Interviewer: The target is bS6, a small ribosomal subunit protein from Chlamydiota. Its sequence is: MKKKTGQLYEGAYVFSVTLSEDARRKALEKVTSGITNYGGEVLKIHDQGRKKLAYTIRGAREGYYYFIYFTVAPEAIAELWREYHLNEDLLRFMTLKASAVKEVLEFATLPE

The starting design, a 66-residue minibinder, is: GRKIRKPVKVSKEDMRQFMMATEEEPKFADDPELDEELKKLIEEGWEPIEFIEKDGEYYVIFEKEE

In silico complex, binder last:
């Protein structure tokens, strides 16, 4: 078994819609830099756009959703979460183990 | 007002589904009992403030002001 690249994860990240486009991109860069700073690798970023939530988060009913596929040693997950808790631009975040990188997530696809 | 917290144990898949539930697709979990529990919490004014994993177990932490 070769484990040098770490475990594959899917992370979901929801940013405040009050961020300007430039601020949002910088906030995303902070998330991805955090991953690489702990020895991980960002494999794919899916920009899912602005979504209306089924529930309120800190008074917000909308957020900008990103899904990031990345690898990192599992031991780094706790450290990443600590950093995410300090990130005021992140409304919510989640990290799940993944078995494969999904190259296409279809929020913009209409029924055919 | 005091803040109270309530951890709710979820599966990994249900955590993903709950976090991603939208206005158009408001299903929170595949397990109908859990789905109803999560909806009740939201209806009662609980806010999900944290999504955590500990030792392979997943939790949504809800908070409410009393």
């Amino acid at each position: 078994m070769k484990k040098k690249t770490g475990q594959l994860y899917e992370g979901a990240y929801v940013f405040s819609v009050t961020l300007s486009e430039d601020a949002r991109r910088k906030a995303l860069e902070k998330v991805t830099s955090g991953i690489t700073n702990y020895g991980g690798e960002v494999l794919k970023i899916h920009d899912q756009g602005r979504k209306k939530l089924a529930y309120t988060i800190r008074g917000a009913r909308e957020g900008y959703y990103y899904f990031i596929y990345f690898t990192v040693a599992p031991e780094a997950i706790a450290e990443l979460w600590r950093e995410y808790h300090l990130n005021e631009d992140l409304l919510r975040f989640m990290t799940l183990k993944a078995s494969a990188v999904k190259e296409v997530l279809e929020f913009a696809t209409l029924p055919e | 007002g005091r803040k109270i917290r309530k951890p709710v144990k979820v599966s990994k898949e249900d955590m993903r589904q709950f976090m991603m539930a939208t206005e158009e697709e408001p299903k929170f979990a595949d397990d109908p009992e859990l789905d109803e529990e999560l909806k009740k919490l939201i209806e009662e004014g609980w806010e999900p403030i944290e999504f955590i994993e500990k030792d392979g177990e997943y939790y949504v932490i809800f908070e409410k002001e009393e």

Where does it sit?

Designer: Against the target's strands and neighbouring loops, using mainly its first helix, the following loop and its second strand. Every structure and outcome here is a model's prediction, plausible but untested by experiment.

Interviewer: What does the binder mutation E25N do, in that loop?

Designer: The modelled interface improves, making this the incumbent, the best design so far and the base for new mutations. Neither side chain contacts the target steadily, so the contacts don't explain the gain.

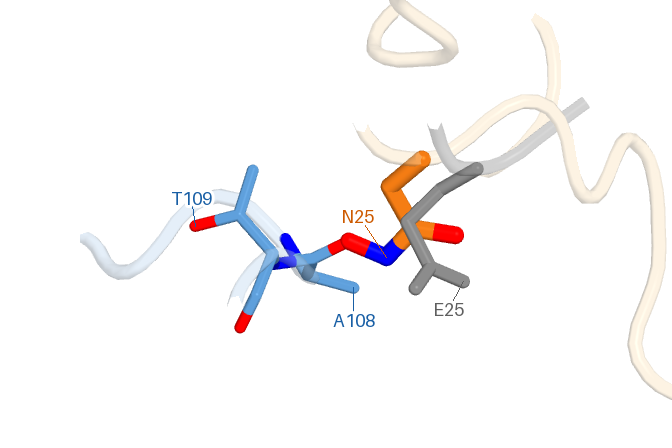
E25N near target A108 and T109, with the old side chain gray, the new one orange and target residues blue. Only one of the repeated predictions is pictured each time, with dashes for its possible hydrogen bonds; the text follows the consensus of the predictions, so the two can differ.

Interviewer: And F18Y, in the first helix?

Designer: It comes out behind in the prediction. F18 rests against target Y55 and makes a backbone hydrogen bond to it. With tyrosine, the binder cannot be placed confidently, perhaps because the added hydroxyl is hard to accommodate.

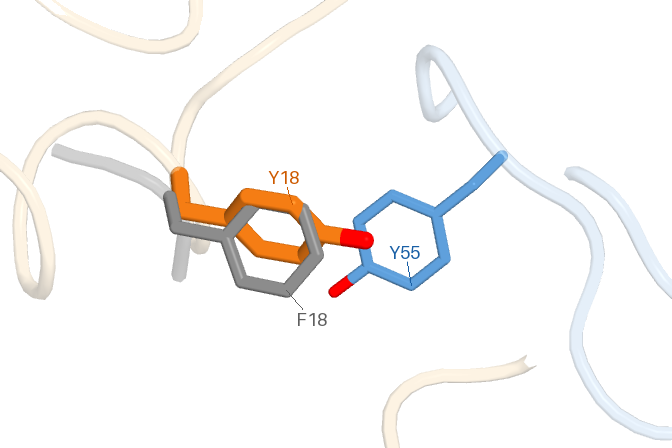
F18Y beside target Y55.

Interviewer: Next door, M19R?

Designer: Less likely to bind, by the model. M19 nestles among target A12, R92, F93 and M94, whereas arginine leaves the pose uncertain. Burying a positive charge in that largely nonpolar patch, near another arginine, is probably costly.

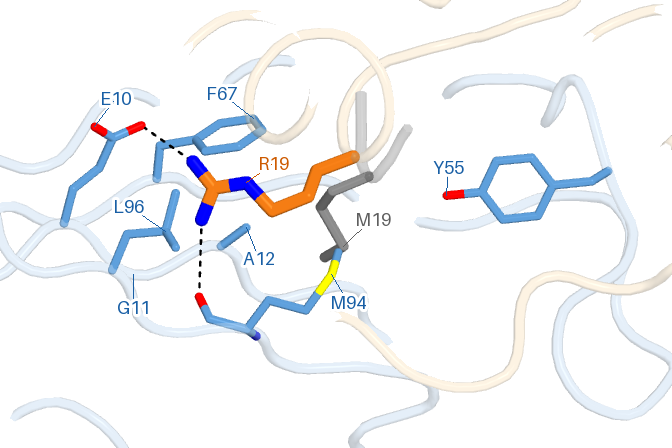
M19R with target A12, F67, M94 and their neighbours.

Interviewer: What about F51Y, on the second strand?

Designer: The prediction is essentially unchanged, so F51 stays. Tyrosine keeps the packing against target R92 but exchanges contact with M94 for a hydrogen bond to Y55, apparently an even trade.

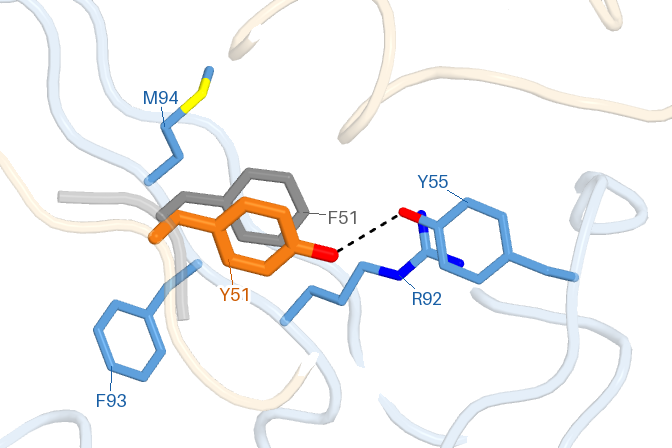
F51Y with target Y55, R92, F93 and M94.

Interviewer: Back in the loop, E23L?

Designer: The modelled interface deteriorates sharply. E23 lies against target K52, their backbones hydrogen bonded, and leucine yields no reliable placement. Since leucine has the same backbone, the likelier loss is an acidic side chain beside that lysine.

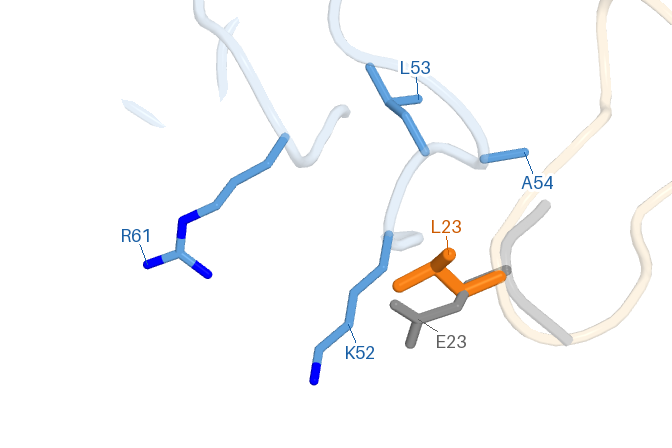
E23L with target K52, L53, A54 and R61.

Interviewer: How does E47A fare, on the second strand?

Designer: It is inferior by the score. E47 leans on target R58 and hydrogen bonds to its backbone. Alanine lacks that reach and polarity, which may be why the pose becomes doubtful.

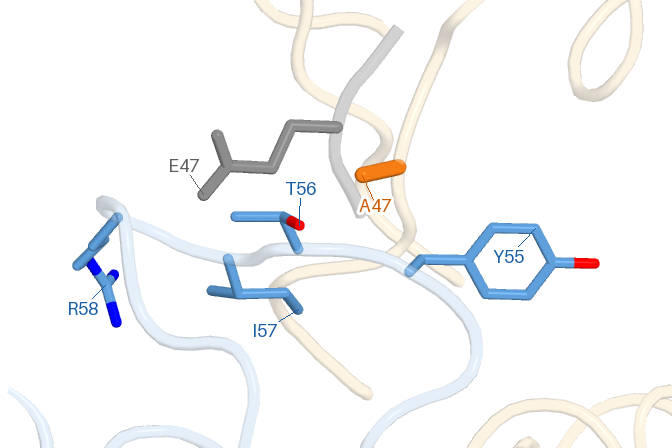
E47A beside target Y55 through R58.

Interviewer: And its neighbour, P48E?

Designer: That comes out far ahead in the prediction and joins N25 in the incumbent. Proline simply touches target Y55; glutamate hydrogen bonds to it and forms a salt bridge with target R92. This pairing seems to outweigh the hydrogen bonds lost from binder F18, A21 and E50.

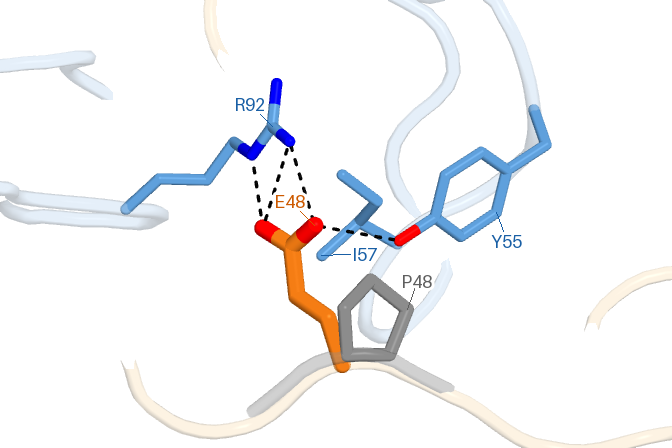
P48E with target Y55, I57 and R92.

Interviewer: From there, what does F51V do?

Designer: The design becomes far less likely to bind, by the model. Valine still meets target M94 and adds W81, but binder M19 loses a backbone hydrogen bond to target Y65, and binder E47 lets go of target R58. The short, branched side chain may shift how the binder sits.

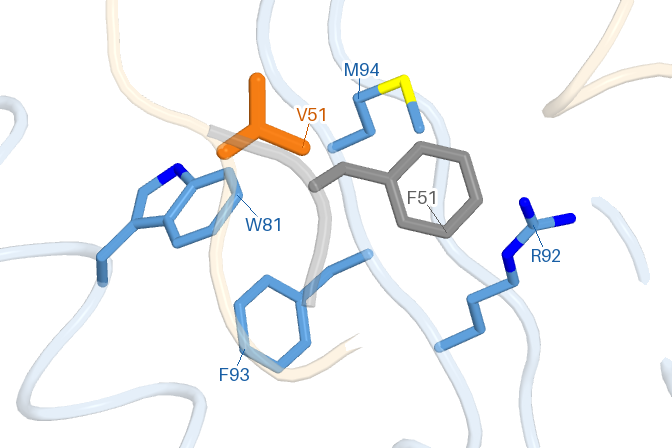
F51V with target W81, R92, F93 and M94.

Interviewer: M15L, in the first helix?

Designer: Far inferior by the score. Both side chains touch target M94 and L96, yet hydrogen bonds from binder M19 and E47 disappear. Flexible, unbranched methionine possibly fits this surface in a way leucine cannot.

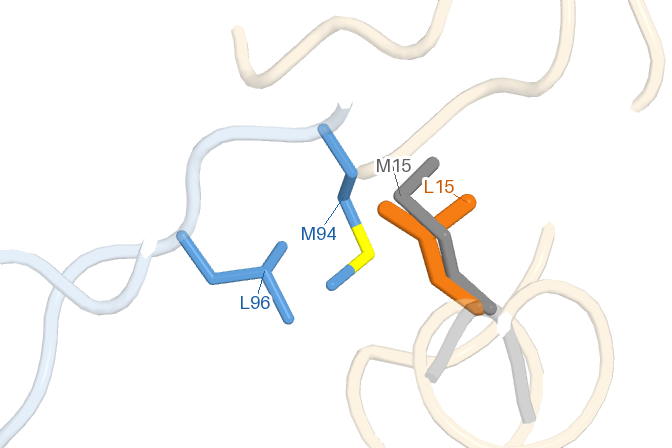
M15L against target M94 and L96.

Interviewer: What happens with K12E and R16K together, on that helix?

Designer: The modelled interface deteriorates greatly. K12 lies on target L96 and hydrogen bonds to the K97 backbone, while glutamate only grazes L96. K16 preserves arginine's salt bridge to target E10. The binder's loop also loses contact with target F107 and A108. The charge reversal looks suspect, but this trial isolates neither mutation.

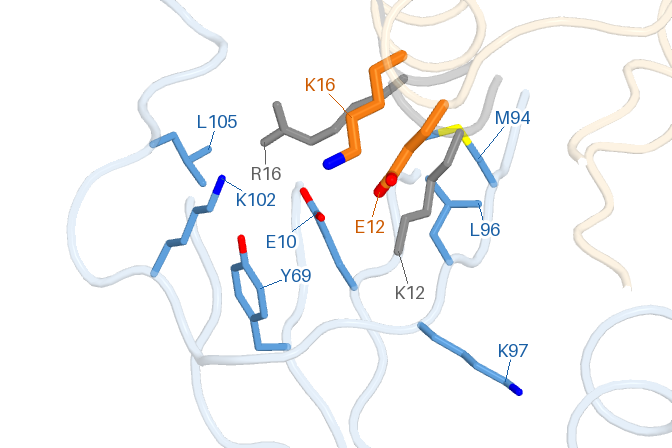
K12E and R16K with target residues including E10, L96, K97 and K102.

Interviewer: And E47A, now with E48 beside it?

Designer: Again it comes out behind in the prediction. Glutamate's packing and hydrogen bond with target R58 vanish, and alanine makes no lasting contact in return, which plausibly explains the loss.

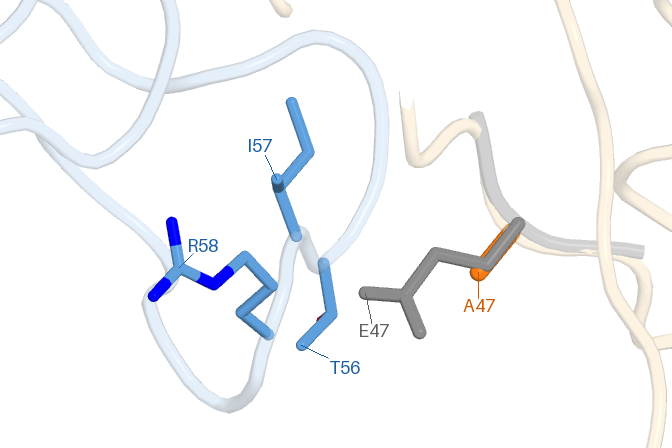
E47A with target T56, I57 and R58.

Interviewer: What about F51L?

Designer: Superior by the score, so L51 is carried forward. Like phenylalanine, it contacts target M94. Binder E48 now packs against target Y55, and binder E50 hydrogen bonds to target H85, although E47 releases target R58. Leucine may let the strand settle while keeping a reach that valine lacks.

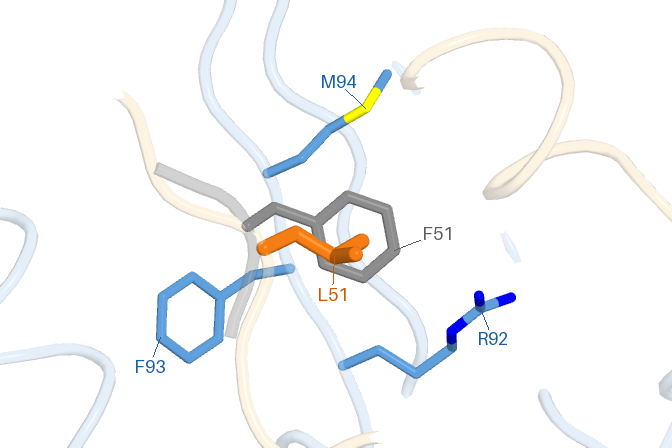
F51L with target R92, F93 and M94.

Interviewer: How about F18S in the helix with N25Y in the loop?

Designer: The pair falls far behind in the prediction. Serine hydrogen bonds to target R92 but gives up the ring's packing on Y55. Tyrosine keeps contact with target A108 and loses T109. Removing the aromatic contact could be costly, though either mutation might be responsible.

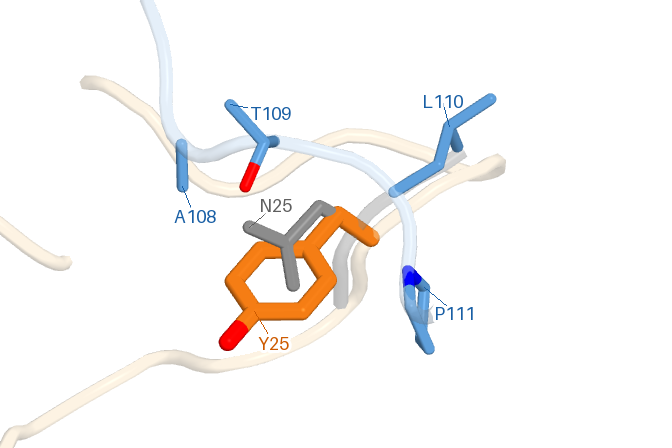
N25Y beside target A108 through P111.

Interviewer: And M19F?

Designer: It is about level by the score, and the incumbent keeps methionine. The ring retains the old contacts and also reaches target Y13, V14, Y65 and F67. The patch evidently has room, but wider contact alone brings no clear gain.

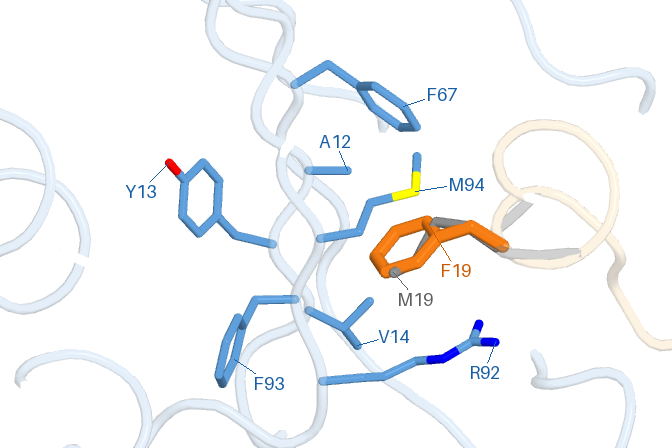
M19F among target A12, Y13, V14, F67 and R92 through M94.

Interviewer: What does M15F with F18Y give?

Designer: A design less likely to bind, by the model. F15 touches target M94 as well as L96, while Y18 swaps packing on target Y55 for a hydrogen bond. Binder K12 and E48 lose packing too. The result echoes F18Y alone, but M15F's share is unknown.

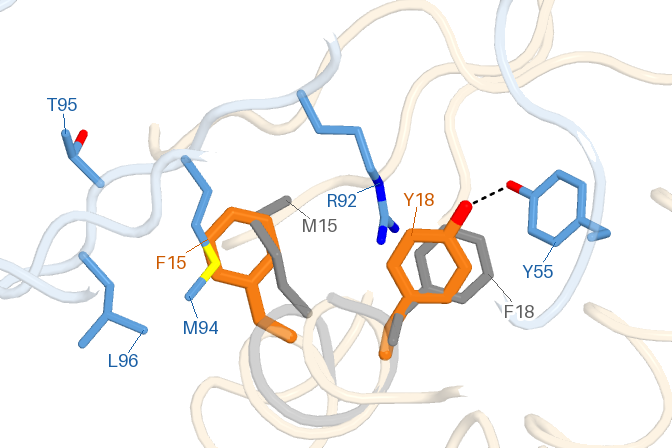
M15F and F18Y with target Y55, R92 and M94 through L96.

Interviewer: And M19F together with E50D, on the second strand?

Designer: The modelled interface improves, and both are kept. F19 again spreads across its patch. D50 retains hydrogen bonds to target W81 and H85 but stops packing against H85, and binder Y58 gains a hydrogen bond to the target's K97 backbone. Since M19F alone is neutral, the shorter acid may help, either independently or in partnership with the ring.

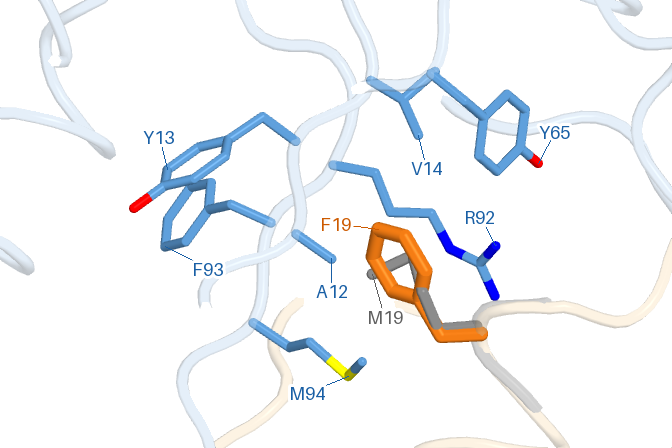
M19F among target A12, Y13, V14, Y65 and R92 through M94.

Interviewer: Which design is best overall?

Designer: That one, carrying M19F, E25N, P48E, E50D and F51L. It comes out far ahead of the start in the prediction, with a confidently modelled interface. Its sequence is: GRKIRKPVKVSKEDMRQFFMATEENPKFADDPELDEELKKLIEEGWEEIDLIEKDGEYYVIFEKEE

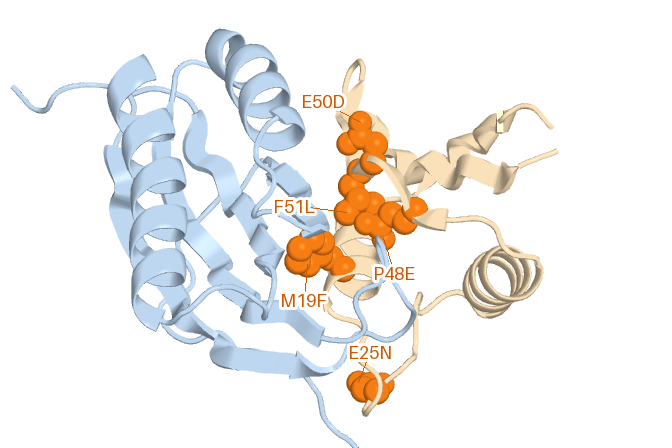
The final complex, with the target pale blue, the binder pale orange and the changed side chains as orange spheres.

Interviewer: So what does this target want from a binder?

Designer: Most clearly, the predictions favor glutamate at binder position 48, engaging target Y55 and R92. They also favor well-fitted nonpolar side chains: methionine at 15 against target M94 and L96, phenylalanine at 18 against Y55, methionine or phenylalanine at 19 over the target's strands, and leucine at 51 against M94.

Around these, they favor the binder's E23 beside target K52, asparagine at 25, and, paired with F19, aspartate at 50 facing target W81 and H85. Binder K12 and R16 are best retained, as is E47, although its contact is absent from the final model.

They disfavor arginine at 19, leucine at 23, and even the modest-looking M15L, F18Y and F51V. Against this target, shape appears to matter as much as chemical class.